A nanobody against a stress-response A/B barrel protein

A surface that mixes hydrocarbon with polar and charged groups poses a problem for any binder, which must cover the greasy parts without stripping water from polar atoms that it cannot pair. The site studied here, on a stress-response A/B barrel domain-containing protein, was of this kind: a helical stretch bearing acids, a glutamine and aliphatic side chains, beside a hydrophobic patch on the strands. All structures and changes in binding described here were predicted by computation, and none was observed in an experiment.

Target sequence: MSANLSASLRHVVLFAFKDAAGADEIDAIASDFATLKNAIPAVAGFEWGTNVSPEGLNQGFTHCFTLSFRSVEDRDAYLVHPEHQRFVSTLGGLLEKSLVIDYWAQEE

Starting nanobody sequence: QVQLVESGGGLVQPRGSLRLSCAASGFTFSEYVMSWYRQAPGKEREMVSTISTSGKVTNYSDSVKGRFTISRDNAKNTVYLHMNSLKPEDTAVYYCNAFSFINSPWGQGTQVTVSS

Backbone model:
Amino acid sequence: MSANLSASLRHVVLFAFKDAAGADEIDAIASDFATLKNAIPAVAGFEWGTNVSPEGLNQGFTHCFTLSFRSVEDRDAYLVHPEHQRFVSTLGGLLEKSLVIDYWAQEE
Amino acid sequence: QVQLVESGGGLVQPRGSLRLSCAASGFTFSEYVMSWYRQAPGKEREMVSTISTSGKVTNYSDSVKGRFTISRDNAKNTVYLHMNSLKPEDTAVYYCNAFSFINSPWGQGTQVTVSS
Repeated sequence: MSANLSASLRHVVLFAFKDAAGADEIDAIASDFATLKNAIPAVAGFEWGTNVSPEGLNQGFTHCFTLSFRSVEDRDAYLVHPEHQRFVSTLGGLLEKSLVIDYWAQEE
Repeated sequence: QVQLVESGGGLVQPRGSLRLSCAASGFTFSEYVMSWYRQAPGKEREMVSTISTSGKVTNYSDSVKGRFTISRDNAKNTVYLHMNSLKPEDTAVYYCNAFSFINSPWGQGTQVTVSS
């Protein structure tokens, strides 16, 4: 599989939620995030999960969302898309912090 | 601290033009997607336009598409909204904001009034 022609640009988003954020609210956010892959054509891949690392090194981050894009232009089209902005607007007041890393996947 | 200062609003006749500016400080401006919002009396604040960090990719709400142009100057930490063909329904307080998962504070905004 050729990395040069695949969706090898990764957009990794980690969330840490405030103590006051309820479990139902957190679950709704994760479900809503998952809908973006179908609403935004630029998203080539999407997966997510919750922390199961036992090392105590997650620094409060509990949720990890990984999106894949074919190009910087597609990643930017996702970021300015109205559905993405709508989703981000629902996060106000629930997040303690977020961490975002974008990278080109390396083949090993 | 994050500060966003909007300017350039005013009273304008229908089909007129205005150019709004938003001066940003307290964060690394070039790393943030920026948006313009507006709030008319009795309505919720709504997104008007969004621009990528490089300025190369933009999006517009349907109500302003073709009439408004968003741009940015990362050297000046400033985002702009050039508004053409203004209509009375564009009357609102206009705000800019950095697009982030944790809300930044809102500025006072700049009033745009299009005479009926």

Residues were numbered sequentially along each chain, without an antibody numbering scheme. At the outset, the nanobody's CDR2 lay against the target's Asp76, Val80 and Pro82, its framework met Gln85, and its CDR3 reached the strands. Each round tested one mutation of the nanobody against the running best.

The first round changed serine 100 to methionine in CDR3, where the serine only grazed the target's Val88. The modelled interface improved, and the mutation was kept. Methionine made no more than the same glancing contact, so the contacts did not explain the gain.

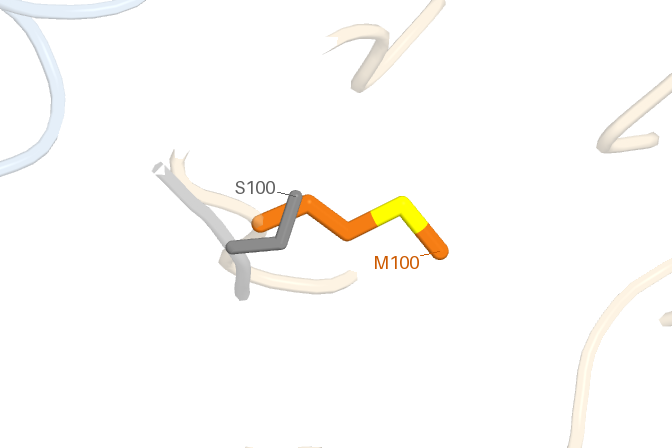
Serine 100 to methionine, with no target residue near enough to draw; close-ups show the old side chain in gray, the new in orange and target residues in blue. These views use one predicted model apiece and draw its polar contacts as dashes; the text counts only contacts that most of the models share.

Next came phenylalanine 99 to tyrosine, at a CDR3 position that rested against the target's Gln85. The variant was expected to be a much weaker binder and was dropped. Tyrosine touched both Gln85 and Val88, but its hydroxyl found no hydrogen bond to the target, and may have been costly to accommodate in a confined, partly nonpolar space.

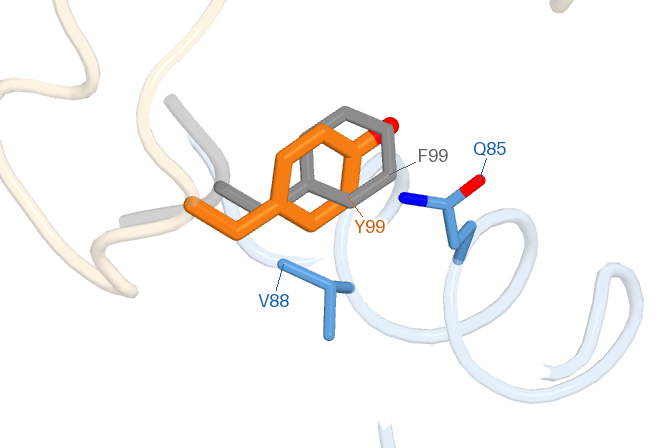
Phenylalanine 99 to tyrosine, with the target's Gln85 and Val88.

In CDR2, threonine 50 to serine removed a methyl group from a residue lying against the target's Val80. The modelled interface improved greatly, making this the running best. Serine kept the contact and formed a hydrogen bond to the Val80 backbone, while the nanobody's Val33 also reached Val80. Contacts of its Asn59 with Pro82 and its Phe101 with Leu95 were lost. The smaller residue probably let this face settle more closely on the helix.

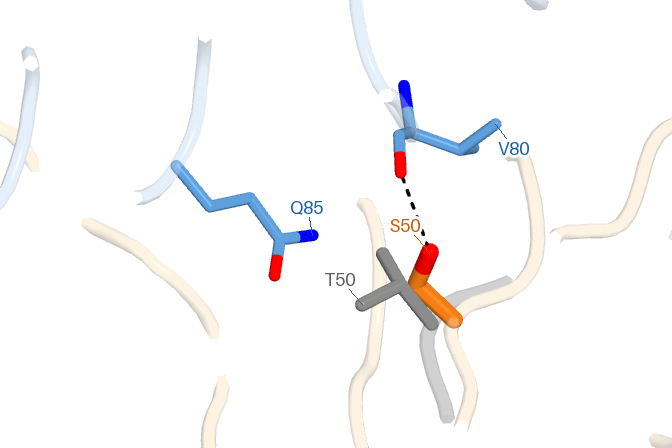
Threonine 50 to serine, with the target's Val80 and Gln85.

The fourth round changed phenylalanine 99 to leucine, replacing the ring that lay on the target's Gln85. A stronger binder was expected, and leucine was carried forward. It touched Val88 as well as Gln85. Since tyrosine had done so too, the likelier advantage was a nonpolar side chain that fitted more easily than an aromatic ring.

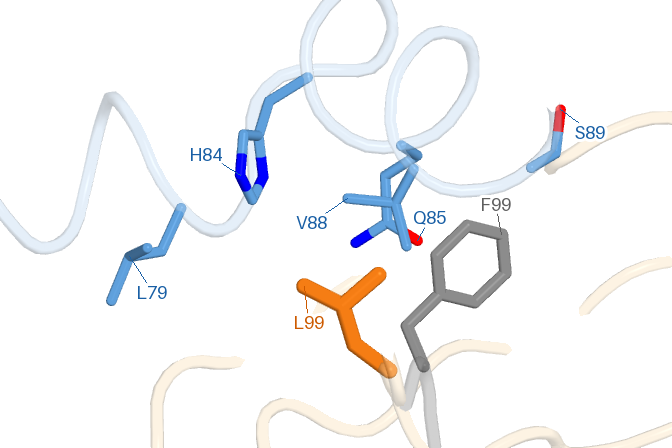
Phenylalanine 99 to leucine, with the target's Leu79, His84, Gln85, Val88 and Ser89.

Asparagine 59 to glutamine lengthened a CDR2 amide in contact with the target's Val80. The modelled interface was essentially unchanged, and asparagine stayed. Glutamine reached Pro82 in addition, but this contact apparently added little.

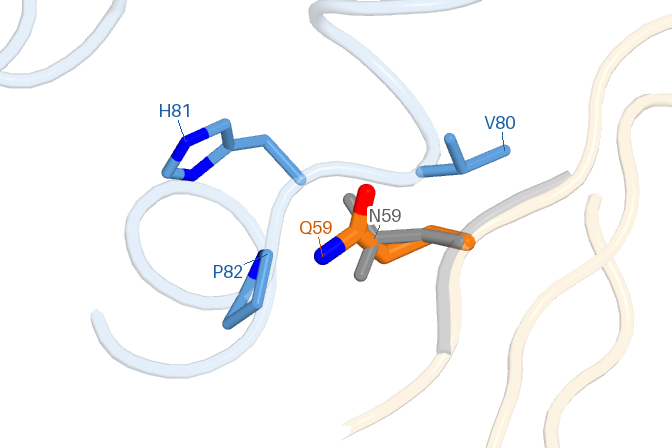
Asparagine 59 to glutamine, with the target's Val80, His81 and Pro82.

Phenylalanine 101 to leucine altered the CDR3 residue that spanned the target's Val13, Phe15, Val88, Leu91, Ser98 and Val100. The variant was expected to bind about as well and was not adopted. Leucine retained only Val88, and the nanobody's Met47 lost touch with Gln85. The contacts offered no explanation for so small an effect.

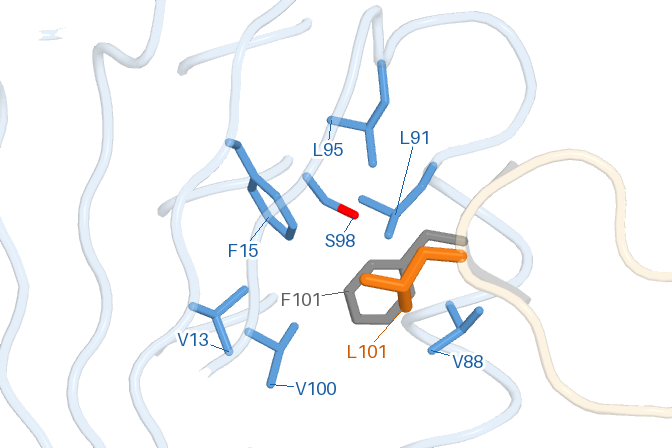
Phenylalanine 101 to leucine, with target residues including Val13, Phe15, Val88 and Leu91.

Valine 57 to aspartate put a charge in CDR2 where the valine lay against the target's Glu73, Asp76 and Ala77. The modelled interface deteriorated sharply, so valine remained. Of those three, aspartate touched only Asp76, bringing two negative charges close together. Repulsion probably compounded the loss of nonpolar packing.

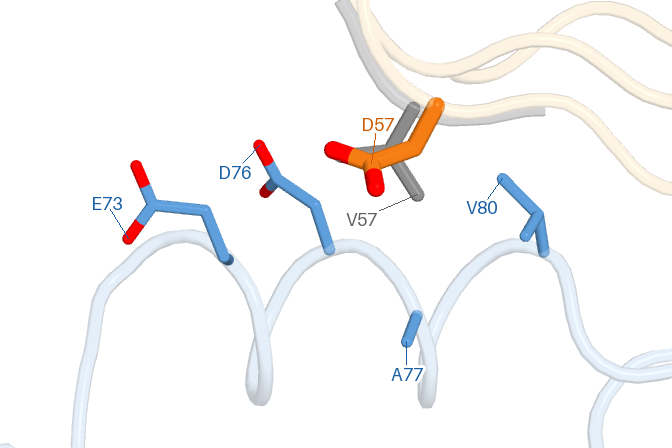
Valine 57 to aspartate, with the target's Glu73, Asp76, Ala77 and Val80.

The eighth round changed serine 54 to lysine, at a CDR2 position that just brushed the target's Asp76. Predicted binding hardly moved, and the running best stood. Lysine made no lasting contact with the target. It presumably stayed in solvent, where an opposite charge nearby is worth little.

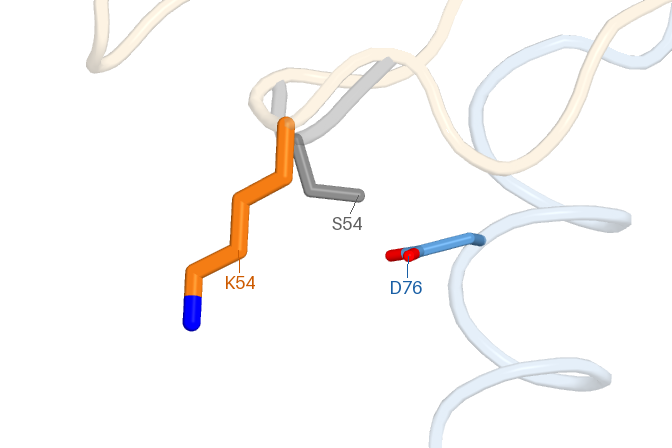
Serine 54 to lysine, with the target's Asp76.

In CDR1, serine 35 to threonine added a methyl group to a residue hydrogen-bonded to the target's Gln85. The modelled interface neither improved nor deteriorated appreciably, and serine was retained. Threonine made the same bond, suggesting that either hydroxyl could serve.

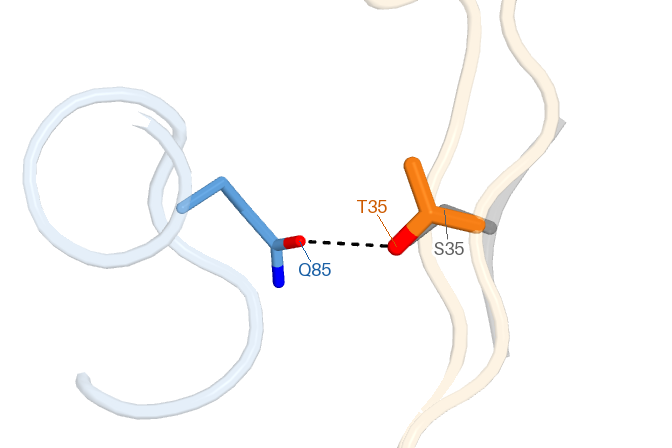
Serine 35 to threonine, with the target's Gln85.

Valine 57 to asparagine placed a neutral amide where valine met the target's Glu73, Asp76 and Ala77. This variant was expected to be a weaker binder and was set aside. Like aspartate, asparagine kept only the Asp76 contact, though its penalty was smaller. Together the two suggested that losing valine's packing carried one cost and adding a negative charge another.

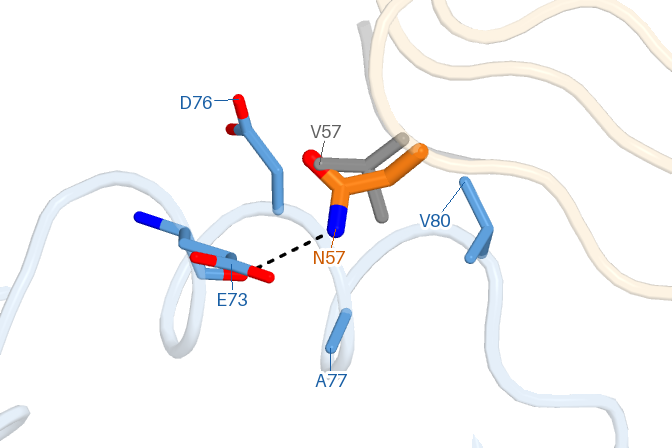
Valine 57 to asparagine, with the target's Glu73, Asp76, Ala77 and Val80.

Leucine 99 to methionine offered a longer, more flexible chain in place of one touching the target's Gln85 and Val88. There was no clear change in the modelled interface, and leucine stayed. Methionine kept both contacts and added Leu79 and His84. Its extra reach may have been offset by the cost of ordering a flexible side chain.

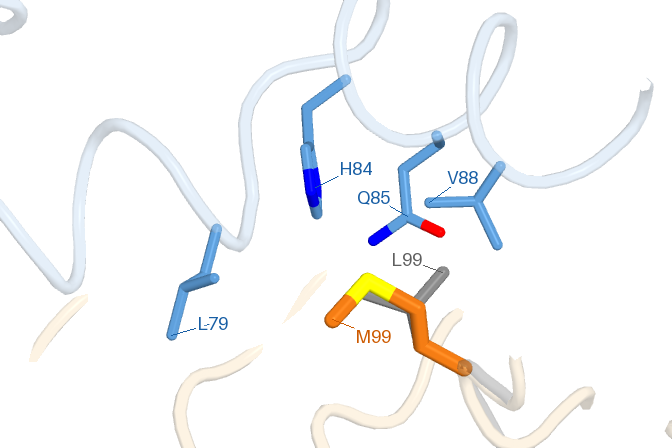
Leucine 99 to methionine, with the target's Leu79, His84, Gln85 and Val88.

The twelfth round changed phenylalanine 101 to proline, removing the aromatic ring from the target's hydrophobic patch around Val13, Phe15 and Leu91. Expected binding stayed about level, and the mutation was not kept. All the ring's contacts disappeared, and a backbone hydrogen bond formed with the target's Gly92. That bond may have compensated, but the leucine result also suggested that the prediction depended little on the ring.

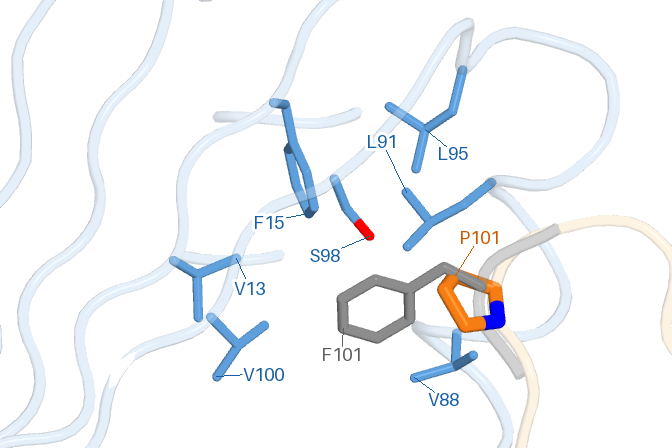
Phenylalanine 101 to proline, with target residues including Val13, Phe15, Val88 and Leu91.

Phenylalanine 101 to tyrosine added a hydroxyl to the ring on that same patch. The modelled interface was much as before, so phenylalanine remained. Tyrosine reproduced all its contacts. The hydroxyl that had been so costly at position 99 was tolerated here, perhaps because it had more room.

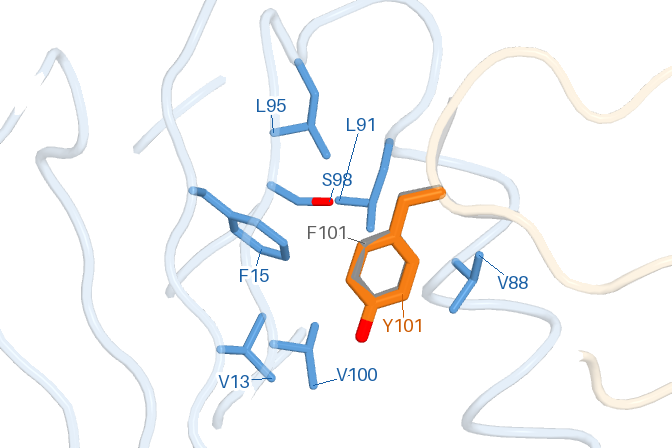
Phenylalanine 101 to tyrosine, with target residues including Val13, Phe15, Leu91 and Val100.

Leucine 99 to arginine introduced a long, charged side chain where leucine met the target's Gln85 and Val88. The modelled interface deteriorated, and the variant was discarded. Arginine kept those contacts and formed hydrogen bonds to His84 and the Leu79 backbone, but the nanobody's Ser35 lost its bond to Gln85. The new bonds probably could not repay that loss and the partial burial of a charge.

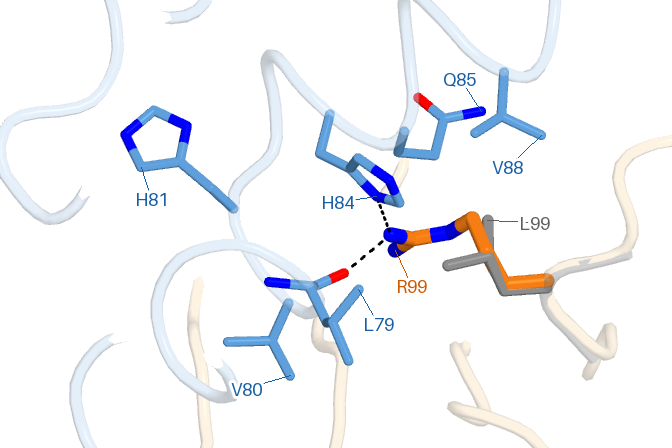
Leucine 99 to arginine, with target residues including Leu79, His84, Gln85 and Val88.

Isoleucine 102 to arginine changed a CDR3 residue resting on the target's Leu95 and Lys97. A binder of similar strength was expected, and isoleucine was retained. Arginine gave up both contacts and merely skimmed Gly92, which the nanobody's Asn103 now touched. This end of the loop seemed able to rearrange at little cost.

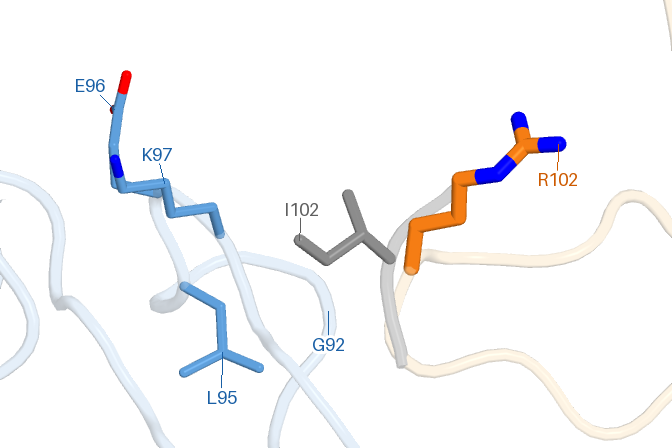
Isoleucine 102 to arginine, with the target's Gly92, Leu95, Glu96 and Lys97.

Asparagine 59 to serine shortened the CDR2 residue beside the target's Val80. The modelled interface held steady, leaving the running best in place. Serine kept the contact and gained a hydrogen bond to the Val80 backbone, while the nanobody's Leu99 lost contact with Gln85. As with glutamine, the position appeared tolerant of different neutral polar residues.

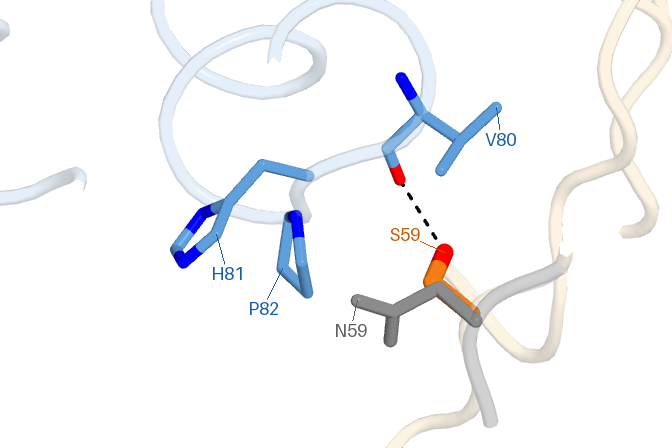
Asparagine 59 to serine, with the target's Val80, His81 and Pro82.

The best design overall combined serine 100 to methionine, threonine 50 to serine and phenylalanine 99 to leucine. It was expected to be a much stronger binder than the starting nanobody, and its interface was predicted with confidence. Ser50 still lay against the target's Val80, although the backbone hydrogen bond seen earlier was not evident in the final model.

Final nanobody sequence: QVQLVESGGGLVQPRGSLRLSCAASGFTFSEYVMSWYRQAPGKEREMVSSISTSGKVTNYSDSVKGRFTISRDNAKNTVYLHMNSLKPEDTAVYYCNALMFINSPWGQGTQVTVSS

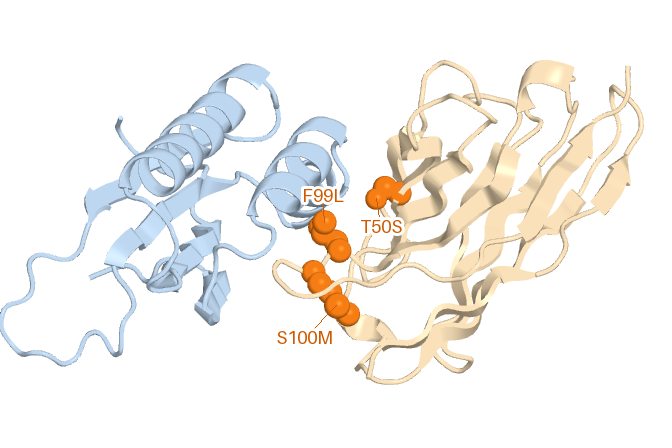
The final complex, with the target in pale blue, the nanobody in pale orange and side chains that differ from the start as orange spheres.

The predictions favored a close fit along the target's helical stretch from Glu73 to Val88. On the nanobody, this meant a small serine at position 50 against Val80, valine at 57 against Glu73, Asp76 and Ala77, and leucine or methionine at 99 against Gln85 and Val88. Ser35 and Tyr37 supplied hydrogen bonds to Gln85, and methionine was preferred to serine at 100 for reasons that remained unclear. Positions 54, 59, 101 and 102 tolerated the substitutions tried, even though Phe101 covered a broad hydrophobic patch. The predictions disfavored polar replacements at 57, above all an acid beside Asp76, and aromatic rings or arginine at 99. Added contacts and hydrogen bonds did not by themselves signal stronger predicted binding.